The target is the Tetracyclin repressor-like C-terminal domain-containing protein from Amycolatopsis.

Target sequence: MPDSGTLRDDLLAYATSLAKYLTSPAGNALDRTLASAGDDPITQQLRDQYWDARYAQPGQIAAWAVKRGELPEATDPRFVLELLVAPPHFRIVLTREPLDPDLPARIVDALLHGLLPAADGPPRSRLS

Starting binder sequence: EDVLDRIRKILEGDPDEAKKQIYERFDLDLDDEDYEVLKAFVDDAEDEDFSDDEMRAVLAFVIHVLKRRR

Backbone model:
């Protein structure tokens, strides 16, 4: 994914591309095939390398956003990525449901803005 | 030699010849469905700006899984 200069646009572009891939006949069949692979050590090593490669580009999205001041420096980029990609994989691989056309935007907006209504209180109203 | 460059080159050719060469070089007997999956993935990955290292890791896993199914 190219660096588009905003976090929302970068995340949305990636999630949209992922949803398109996962709903294509070839991408759907490939991901389901790979999900059935076994647990022997050689397979696990290759699985680890595969997912590291698949997540390398979207992992850079969080790094660019930190440089632009859109995310805190303490951001966990792996967790951001997991939140972004898990719902499409869950629907396609596990529940076998079609993806809503809106799903990429709904994921990105939930990730960036949370699921609770906006609050007028101080930023530290969260417990920590 | 770079496995990625060899696969890309093979997949540019005729599908029947490509399947034959993949069998000969990688001991992987692709049916029509698996061939279309591999071809589509390689074509899509070139459009998605995967680095060569990322693409090699992906192809290694895909080939490994497909071989174990055969």
């Amino acid at each position: 994914m190219p660096d588009s200069g905003t976090l929302r646009d970068d995340l949305l572009a990636y999630a949209t591309s992922l949803a398109k891939y996962l709903t294509s006949p070839a991408g759907n069949a490939l991901d389901r095939t790979l999900a059935s692979a076994g647990d022997d050590p050689i397979t696990q090593q290759l699985r680890d390398q595969y997912w590291d490669a698949r997540y390398a580009q979207p992992g850079q999205i969080a790094a660019w956003a930190v440089k632009r001041g859109e995310l805190p420096e303490a951001t966990d980029p792996r967790f951001v990525l997991e939140l972004l990609v898990a719902p499409p994989h869950f629907r396609i691989v596990l529940t076998r449901e079609p993806l809503d056309p809106d799903l990429p935007a709904r994921i990105v907006d939930a990730l960036l803005h949370g699921l609770l209504p906006a609050a007028d209180g101080p930023p530290r109203s969260r417990l920590s | 030699e770079d496995v990625l460059d060899r696969i890309r080159k093979i997949l540019e050719g005729d599908p029947d010849e490509a399947k034959k060469q993949i069998y000969e070089r990688f001991d992987l007997d692709l049916d029509d469905e698996d061939y279309e999956v591999l071809k589509a993935f390689v074509d899509d990955a070139e459009d998605e700006d995967f680095s060569d290292d990322e693409m090699r890791a992906v192809l290694a896993f895909v080939i490994h899984v497909l071989k174990r199914r055969r």

All structures and changes in binding described here are computed, and none has been checked by measurement.

What does replacing the binder's Glu54 with methionine, Glu54Met, do to the strength of the complex?

Prediction: Nothing notable. In the binder's fourth helix, glutamate rests against target Ala53. The uncharged methionine also reaches target Arg54, but binder Phe50 loses its contact with that arginine, so the changes may cancel. The starting sequence remains the working design.

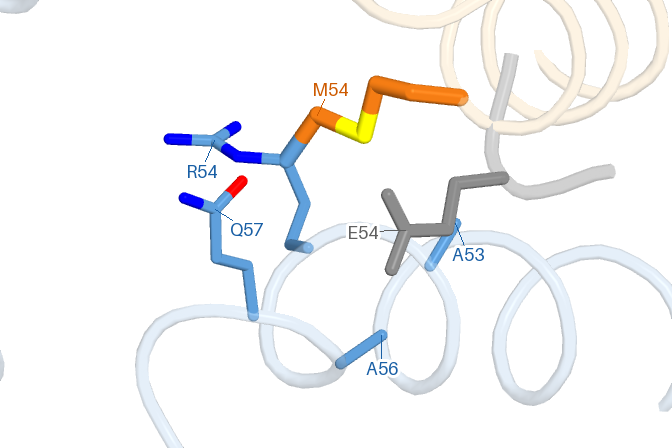
Glu54Met beside target Ala53 and Arg54, with the old side chain gray, the new one orange and target residues blue. In every panel, a dashed line is a polar contact in that particular model; the discussion ignores those that don't recur across predictions.

Is the Asp49Thr candidate worth pursuing for binding?

Prediction: Not for binding, which is about the same. This binder loop position only grazes target Gln57 with either side chain, so its charge seems to matter little. Asp49 stays.

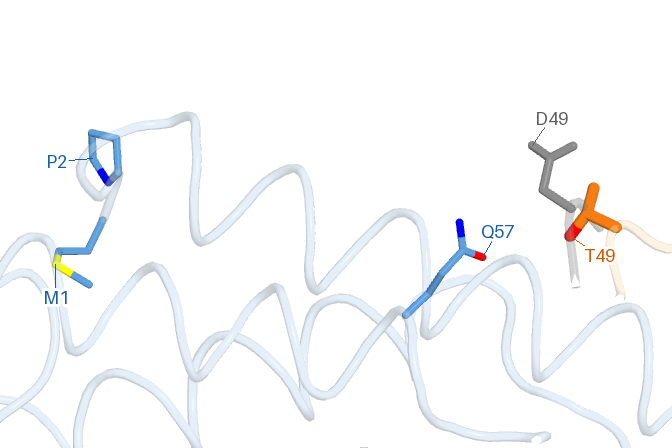
Asp49Thr with target Met1, Pro2 and Gln57.

Does Phe50Leu make the binder bind the target better?

Prediction: No, binding stays about the same. The phenylalanine, in the same binder loop, lies against target Arg54, whereas the smaller leucine just brushes target Ala53. Binder Val58 picks up the arginine contact, perhaps compensating. Phe50 stays.

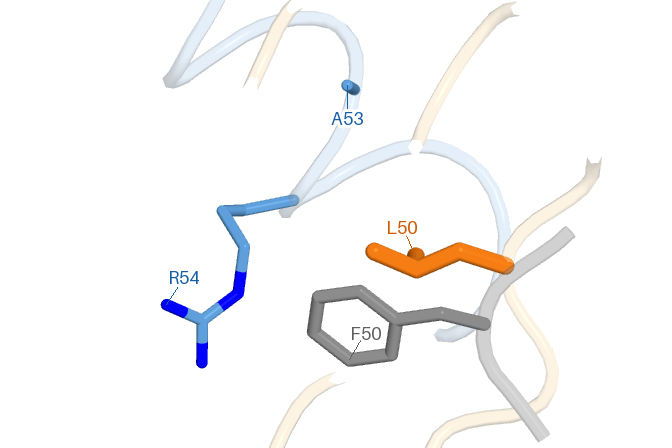
Phe50Leu with target Ala53 and Arg54.

Suppose Glu36Asp is introduced into the binder's third helix. What happens to binding?

Prediction: Probably little change at all. The replacement shortens the side chain and keeps its charge, and neither version makes lasting contact with the target. A hydrogen bond appears between binder Arg69 and target Thr33, without evident benefit. Glu36 stays.

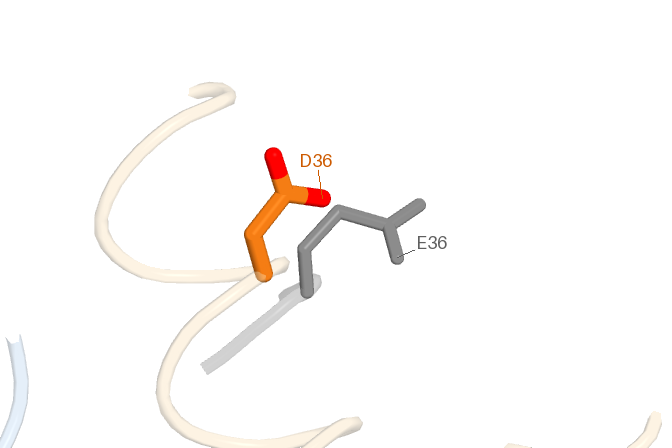
Glu36Asp, with no target residue near enough to be drawn.

Relative to the working design, is Phe41Leu expected to raise or lower binding?

Prediction: Raise it, most likely. Both side chains extend from the binder's third helix to target Leu30. The smaller, more flexible leucine may fit this hydrophobic spot more comfortably, though the unchanged contact does not explain the gain. Leu41 enters the working design.

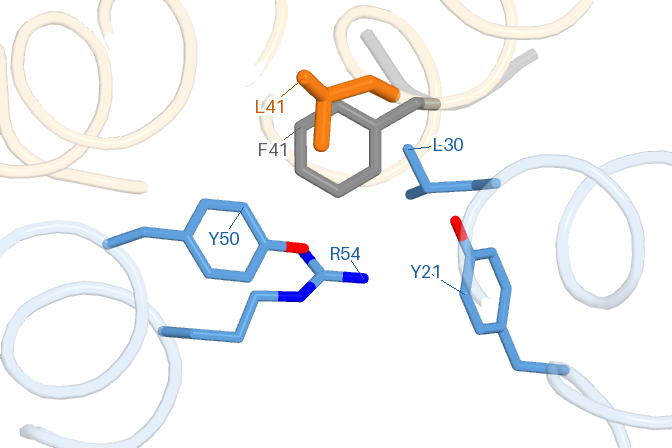
Phe41Leu with target Tyr21, Leu30, Tyr50 and Arg54.

Should I expect Leu41Phe, Asp44Gly, Phe61Met and Arg69Met together to leave binding intact, or change it?

Prediction: Change it, greatly for the worse. The candidate cannot be placed reliably on the target, so its contacts are unknown. In the working design, Leu41 meets target Leu30, Asp44 touches target Tyr21 and forms a salt bridge with target Arg54, and Arg69 leans on target Thr33. Binder Phe61 nestles among target Leu34, Ala37, Leu46, Arg47 and Tyr50. Losing that ring and the salt bridge could be costly, and glycine may loosen the third helix, but no single cause can be picked out. None of the replacements is kept.

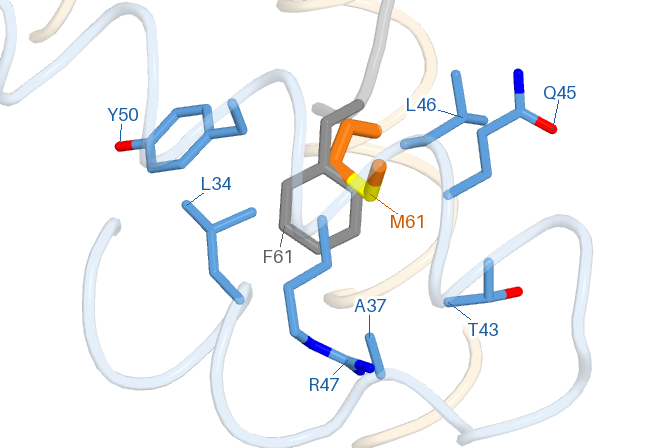
Phe61Met, overlaid on the earlier design's pose, with target Leu34, Ala37, Leu46, Arg47 and Tyr50.

What does Val58Tyr do to the strength of the complex?

Prediction: Weakens it. From the binder's fourth helix, valine touches target Tyr50, and tyrosine adds target Arg54. Elsewhere, binder His64 gains target Ile42 while binder Arg69 leaves target Thr33. The large ring may crowd this site despite its extra contact. Val58 stays.

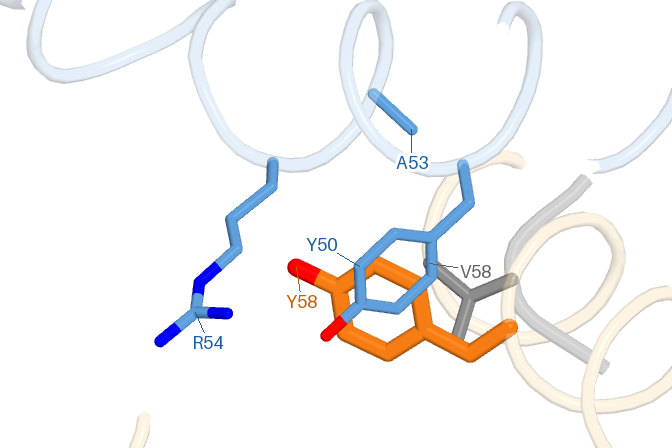
Val58Tyr with target Tyr50, Ala53 and Arg54.

Is a candidate combining Glu54Ser, Phe61Leu, Arg68Gln and Arg69Gln worth pursuing for binding?

Prediction: No, it binds worse. All four replacements lie in the fourth helix, and the binder shifts on the target. Ser54 hydrogen-bonds to the backbone of target Ala53, while Leu61 retains only target Leu46 from the ring's broad patch. Gln68 keeps a hydrogen bond to target Thr43 but exchanges the salt bridge with target Asp40 for a hydrogen bond. Gln69 leaves target Thr33 to bond with target Ser36. The new polar contacts apparently cannot offset the lost packing and charge pairing. The working design stands.

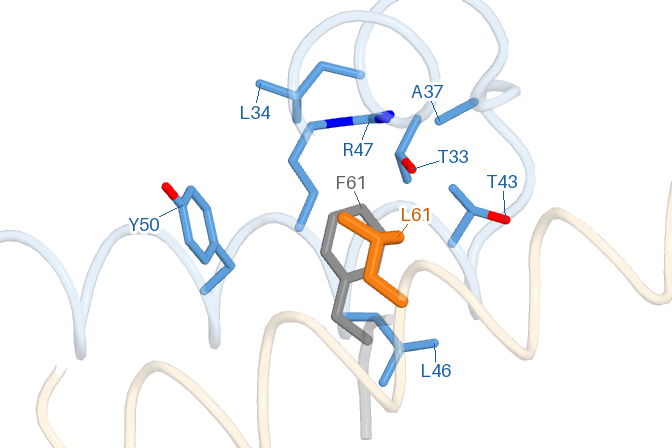
Phe61Leu with target Leu34, Ala37, Leu46, Arg47 and Tyr50.

Does Ala57Tyr make the binder bind the target better?

Prediction: No, it binds worse. This fourth-helix alanine sits against target Gln49. Tyrosine reaches target Ala53 as well, but farther along the helix, binder Arg68 loses its hydrogen bond to target Thr43. The added bulk may disturb how the helix lies. Ala57 stays.

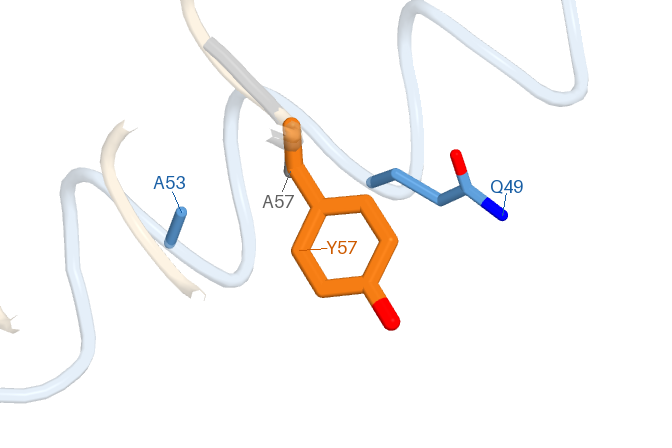
Ala57Tyr with target Gln49 and Ala53.

Suppose Ala57Leu is introduced instead. What happens to binding?

Prediction: It probably weakens. Leucine touches target Gln49 just as alanine does. Contacts appear elsewhere with target Tyr21, Leu30 and Ile42, but binder Val62, Arg68 and Arg69 lose their links to target Leu34, Thr43 and Thr33, respectively. Aromatic and aliphatic replacements both fare worse, suggesting that room is limited here. Ala57 stays.

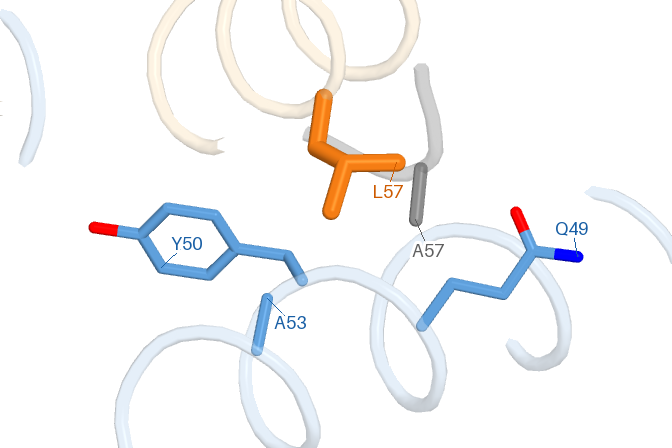
Ala57Leu with target Gln49, Tyr50 and Ala53.

Relative to the working design, is Arg69Glu expected to raise or lower binding?

Prediction: Lower it, most likely. Near the binder's C-terminus, arginine lies against target Thr33, while glutamate hydrogen-bonds to target Ser36. Binder Glu33 gains a salt bridge with target Arg32, but the fourth helix loses contacts with target Leu34, Thr43 and Gln49. Reversing the charge may unsettle that helix. Arg69 stays.

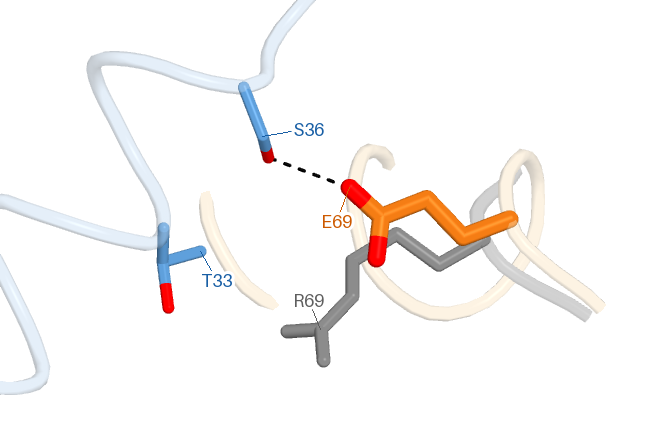
Arg69Glu with target Thr33 and Ser36.

Should I expect Phe61Leu on its own to leave binding intact, or change it?

Prediction: Change it, for the worse. Leucine holds on to target Leu34 and Leu46 but loses the ring's contacts with target Ala37, Arg47 and Tyr50. The binder shifts, and a new salt bridge from its Glu54 to target Arg54 does not make up the difference. This largely hydrophobic patch seems to need phenylalanine's breadth, so Phe61 stays.

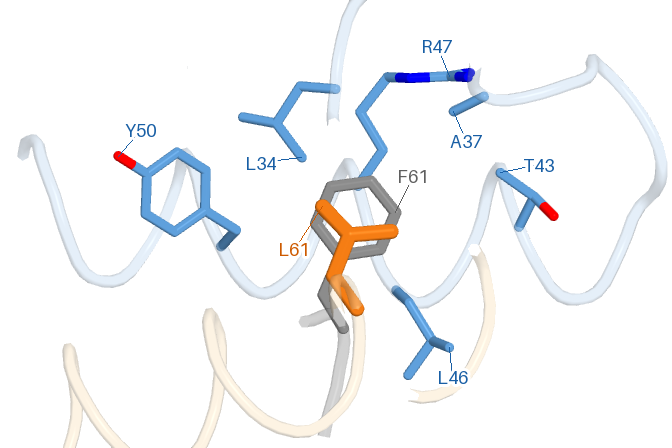
Phe61Leu with target Leu34, Ala37, Thr43, Leu46, Arg47 and Tyr50.

What does Glu54Met do to the strength of the complex now that the binder carries Leu41?

Prediction: Weakens it. Methionine extends beyond glutamate's partner, target Ala53, to target Tyr50 and Arg54. Binder Phe50 again loses that arginine, and this time binder Ala57 and Val62 also part from target Gln49 and Leu34. In both backgrounds, methionine seems to gain contacts at a neighbor's expense. Glu54 stays.

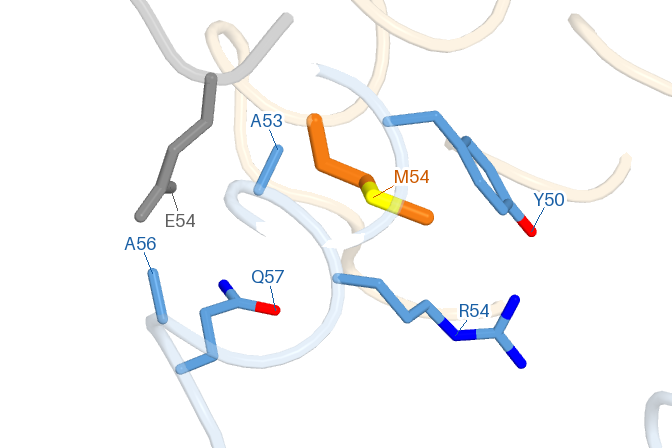
Glu54Met with target Tyr50, Ala53 and Arg54.

Is a candidate with Ala40Arg, Phe50Ile, Glu54Asp and Ala57Tyr worth pursuing for binding?

Prediction: No, it binds far worse. No dependable arrangement of the complex emerges. The original binder residues touch target Ala26, Arg54, Ala53 and Gln49, respectively. Two small alanines become bulky at once, which might obstruct a close approach. Ala57Tyr is unfavorable alone, but the other replacements' shares are unknown. None is kept.

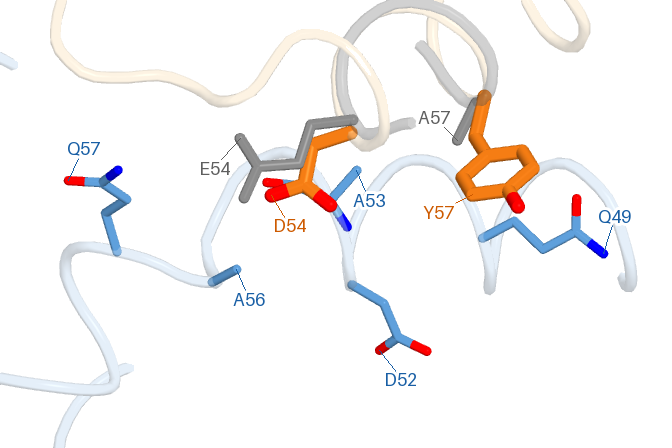
Ala57Tyr and Glu54Asp, overlaid on the earlier design's pose, with target Gln49, Asp52, Ala53, Ala56 and Gln57.

Does Val58Ser make the binder bind the target better?

Prediction: Yes, binding goes up. Serine touches target Tyr50 as valine does, with no new hydrogen bond to the target, so the contacts offer no clear explanation. Given the result with tyrosine, a smaller side chain may let the fourth helix settle more easily. Ser58 joins the working design.

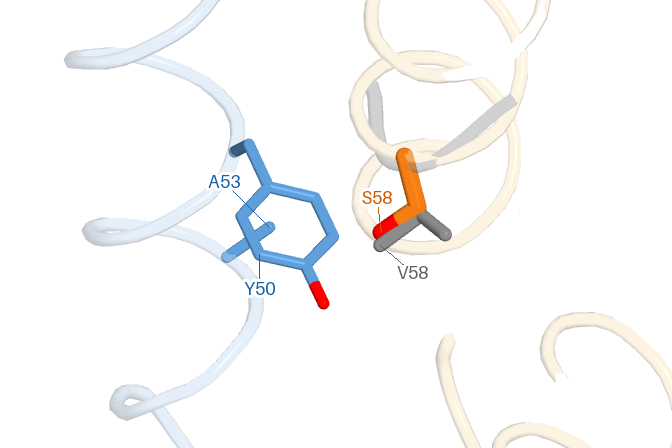
Val58Ser with target Tyr50 and Ala53.

Suppose Val37Trp is introduced into the binder. What happens to binding?

Prediction: It probably weakens. In the third helix, valine fits against target Ala29, Leu30 and Thr33, but tryptophan keeps only Ala29. The binder shifts, gaining contacts with target Ala26 while its Asp44 loses both target Tyr21 and the salt bridge to target Arg54. With these neighbors, the large ring seems hard to accommodate. The replacement is set aside.

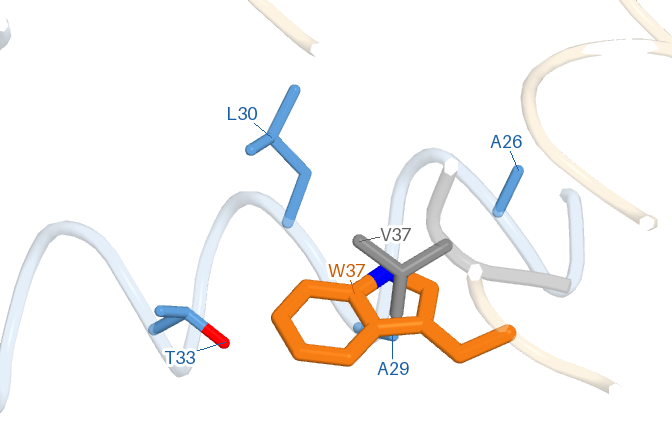
Val37Trp with target Ala26, Ala29, Leu30 and Thr33.

Relative to the working design, are Val37Trp, Asp44Glu, Glu48Tyr and Val65Tyr together expected to raise or lower binding?

Prediction: Raise it, most likely. The binder shifts, and Trp37 now covers valine's partners, target Ala29, Leu30 and Thr33, while also touching target Ala26 and hydrogen-bonding to its backbone. Glu44 gives up aspartate's contacts with target Tyr21 and Arg54 for a hydrogen bond to target Ser24. Binder position 48, which previously just skimmed target Gln57, lays its tyrosine against target Lys20, Tyr21 and Ser24. On the fourth helix, Tyr65 adds target Thr33 to valine's contact with target Ala37.

The rings plausibly cover more surface, outweighing lost contacts with target Arg47 and Gln49. Tryptophan's benefit, if any, evidently depends on its companions, and no single replacement can take the credit. All four enter the working design.

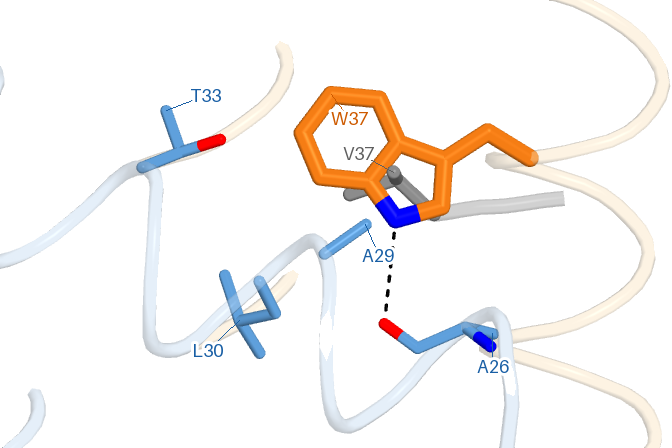
Val37Trp with target Ala26, Ala29, Leu30 and Thr33.

Should I expect His64Asn to leave binding intact, or change it?

Prediction: Leave it about intact. This fourth-helix histidine touches target Ile42, Thr43 and Leu46 and hydrogen-bonds to Thr43. Asparagine preserves the bond and the Leu46 contact, which may be enough, and binder Phe61 regains target Arg47. His64 stays.

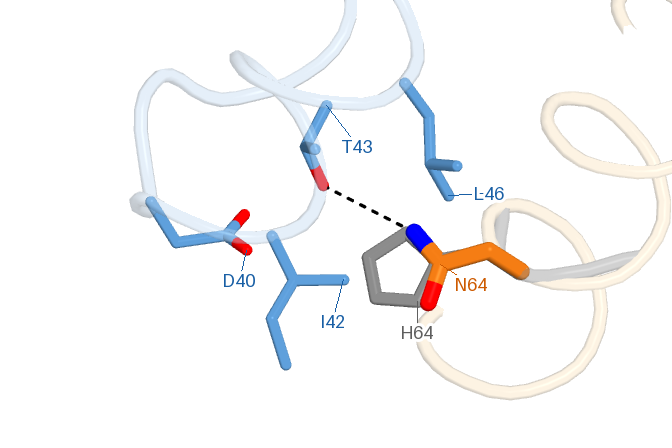
His64Asn with target Asp40, Ile42, Thr43 and Leu46.

What does Glu44His do to the strength of the complex?

Prediction: Strengthens it. Glutamate in the third helix hydrogen-bonds to target Ser24, whereas histidine has no persistent target contact. Binder Tyr48 takes over the bond to Ser24, so the gain may be indirect, with the tyrosine better seated once the glutamate is gone. His44 is kept.

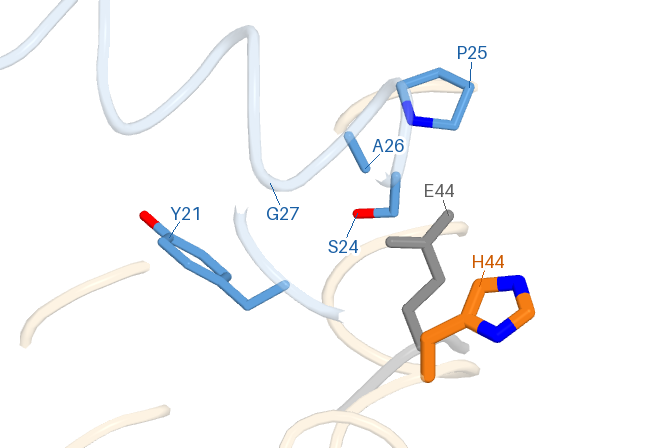
Glu44His with target Tyr21, Ser24, Pro25, Ala26 and Gly27.

This last candidate is the best overall, with a confidently modelled interface and far better predicted binding than the start. It carries Val37Trp, Phe41Leu, Asp44His, Glu48Tyr, Val58Ser and Val65Tyr.

Final binder sequence: EDVLDRIRKILEGDPDEAKKQIYERFDLDLDDEDYEWLKALVDHAEDYDFSDDEMRASLAFVIHYLKRRR

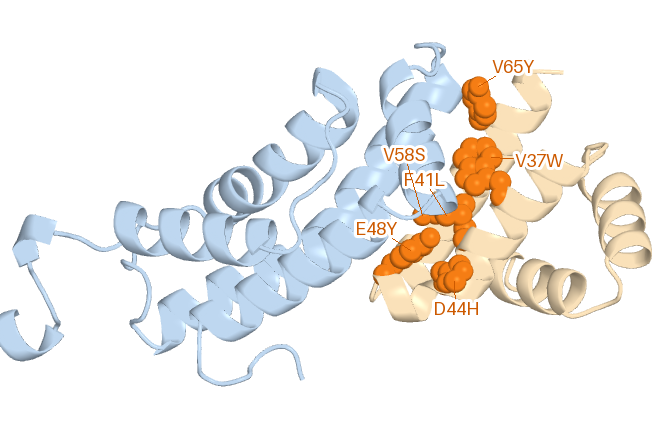
The whole final complex, with the target pale blue, the binder pale orange and side chains that differ from the start shown as orange spheres.

What does this target want from a binder?

The predictions favor hydrophobic coverage from the binder's third and fourth helices. Phenylalanine at binder position 61 supplies a broad ring against target Leu30, Thr33, Leu34, Ala37 and Leu46, and leucine is preferred at 41, beside target Ala26 and Leu30. Trp37, Tyr48 and Tyr65 extend the coverage, though they are favored only as a group introduced alongside a change at 44, where histidine then outperforms glutamate. Facing target Tyr50, small side chains do best: alanine at 57 and serine at 58.

Around this core, the favored design pairs binder Glu54 with target Arg54 and binder Arg68 with target Asp40, and rests binder Phe50 against target Tyr21 and Arg54. Histidine or asparagine at 64 can hydrogen-bond to target Thr43. The predictions argue against bulk at 57 or 58, leucine at 61, methionine at 54, glutamate at 69 and tryptophan at 37 without its accompanying replacements.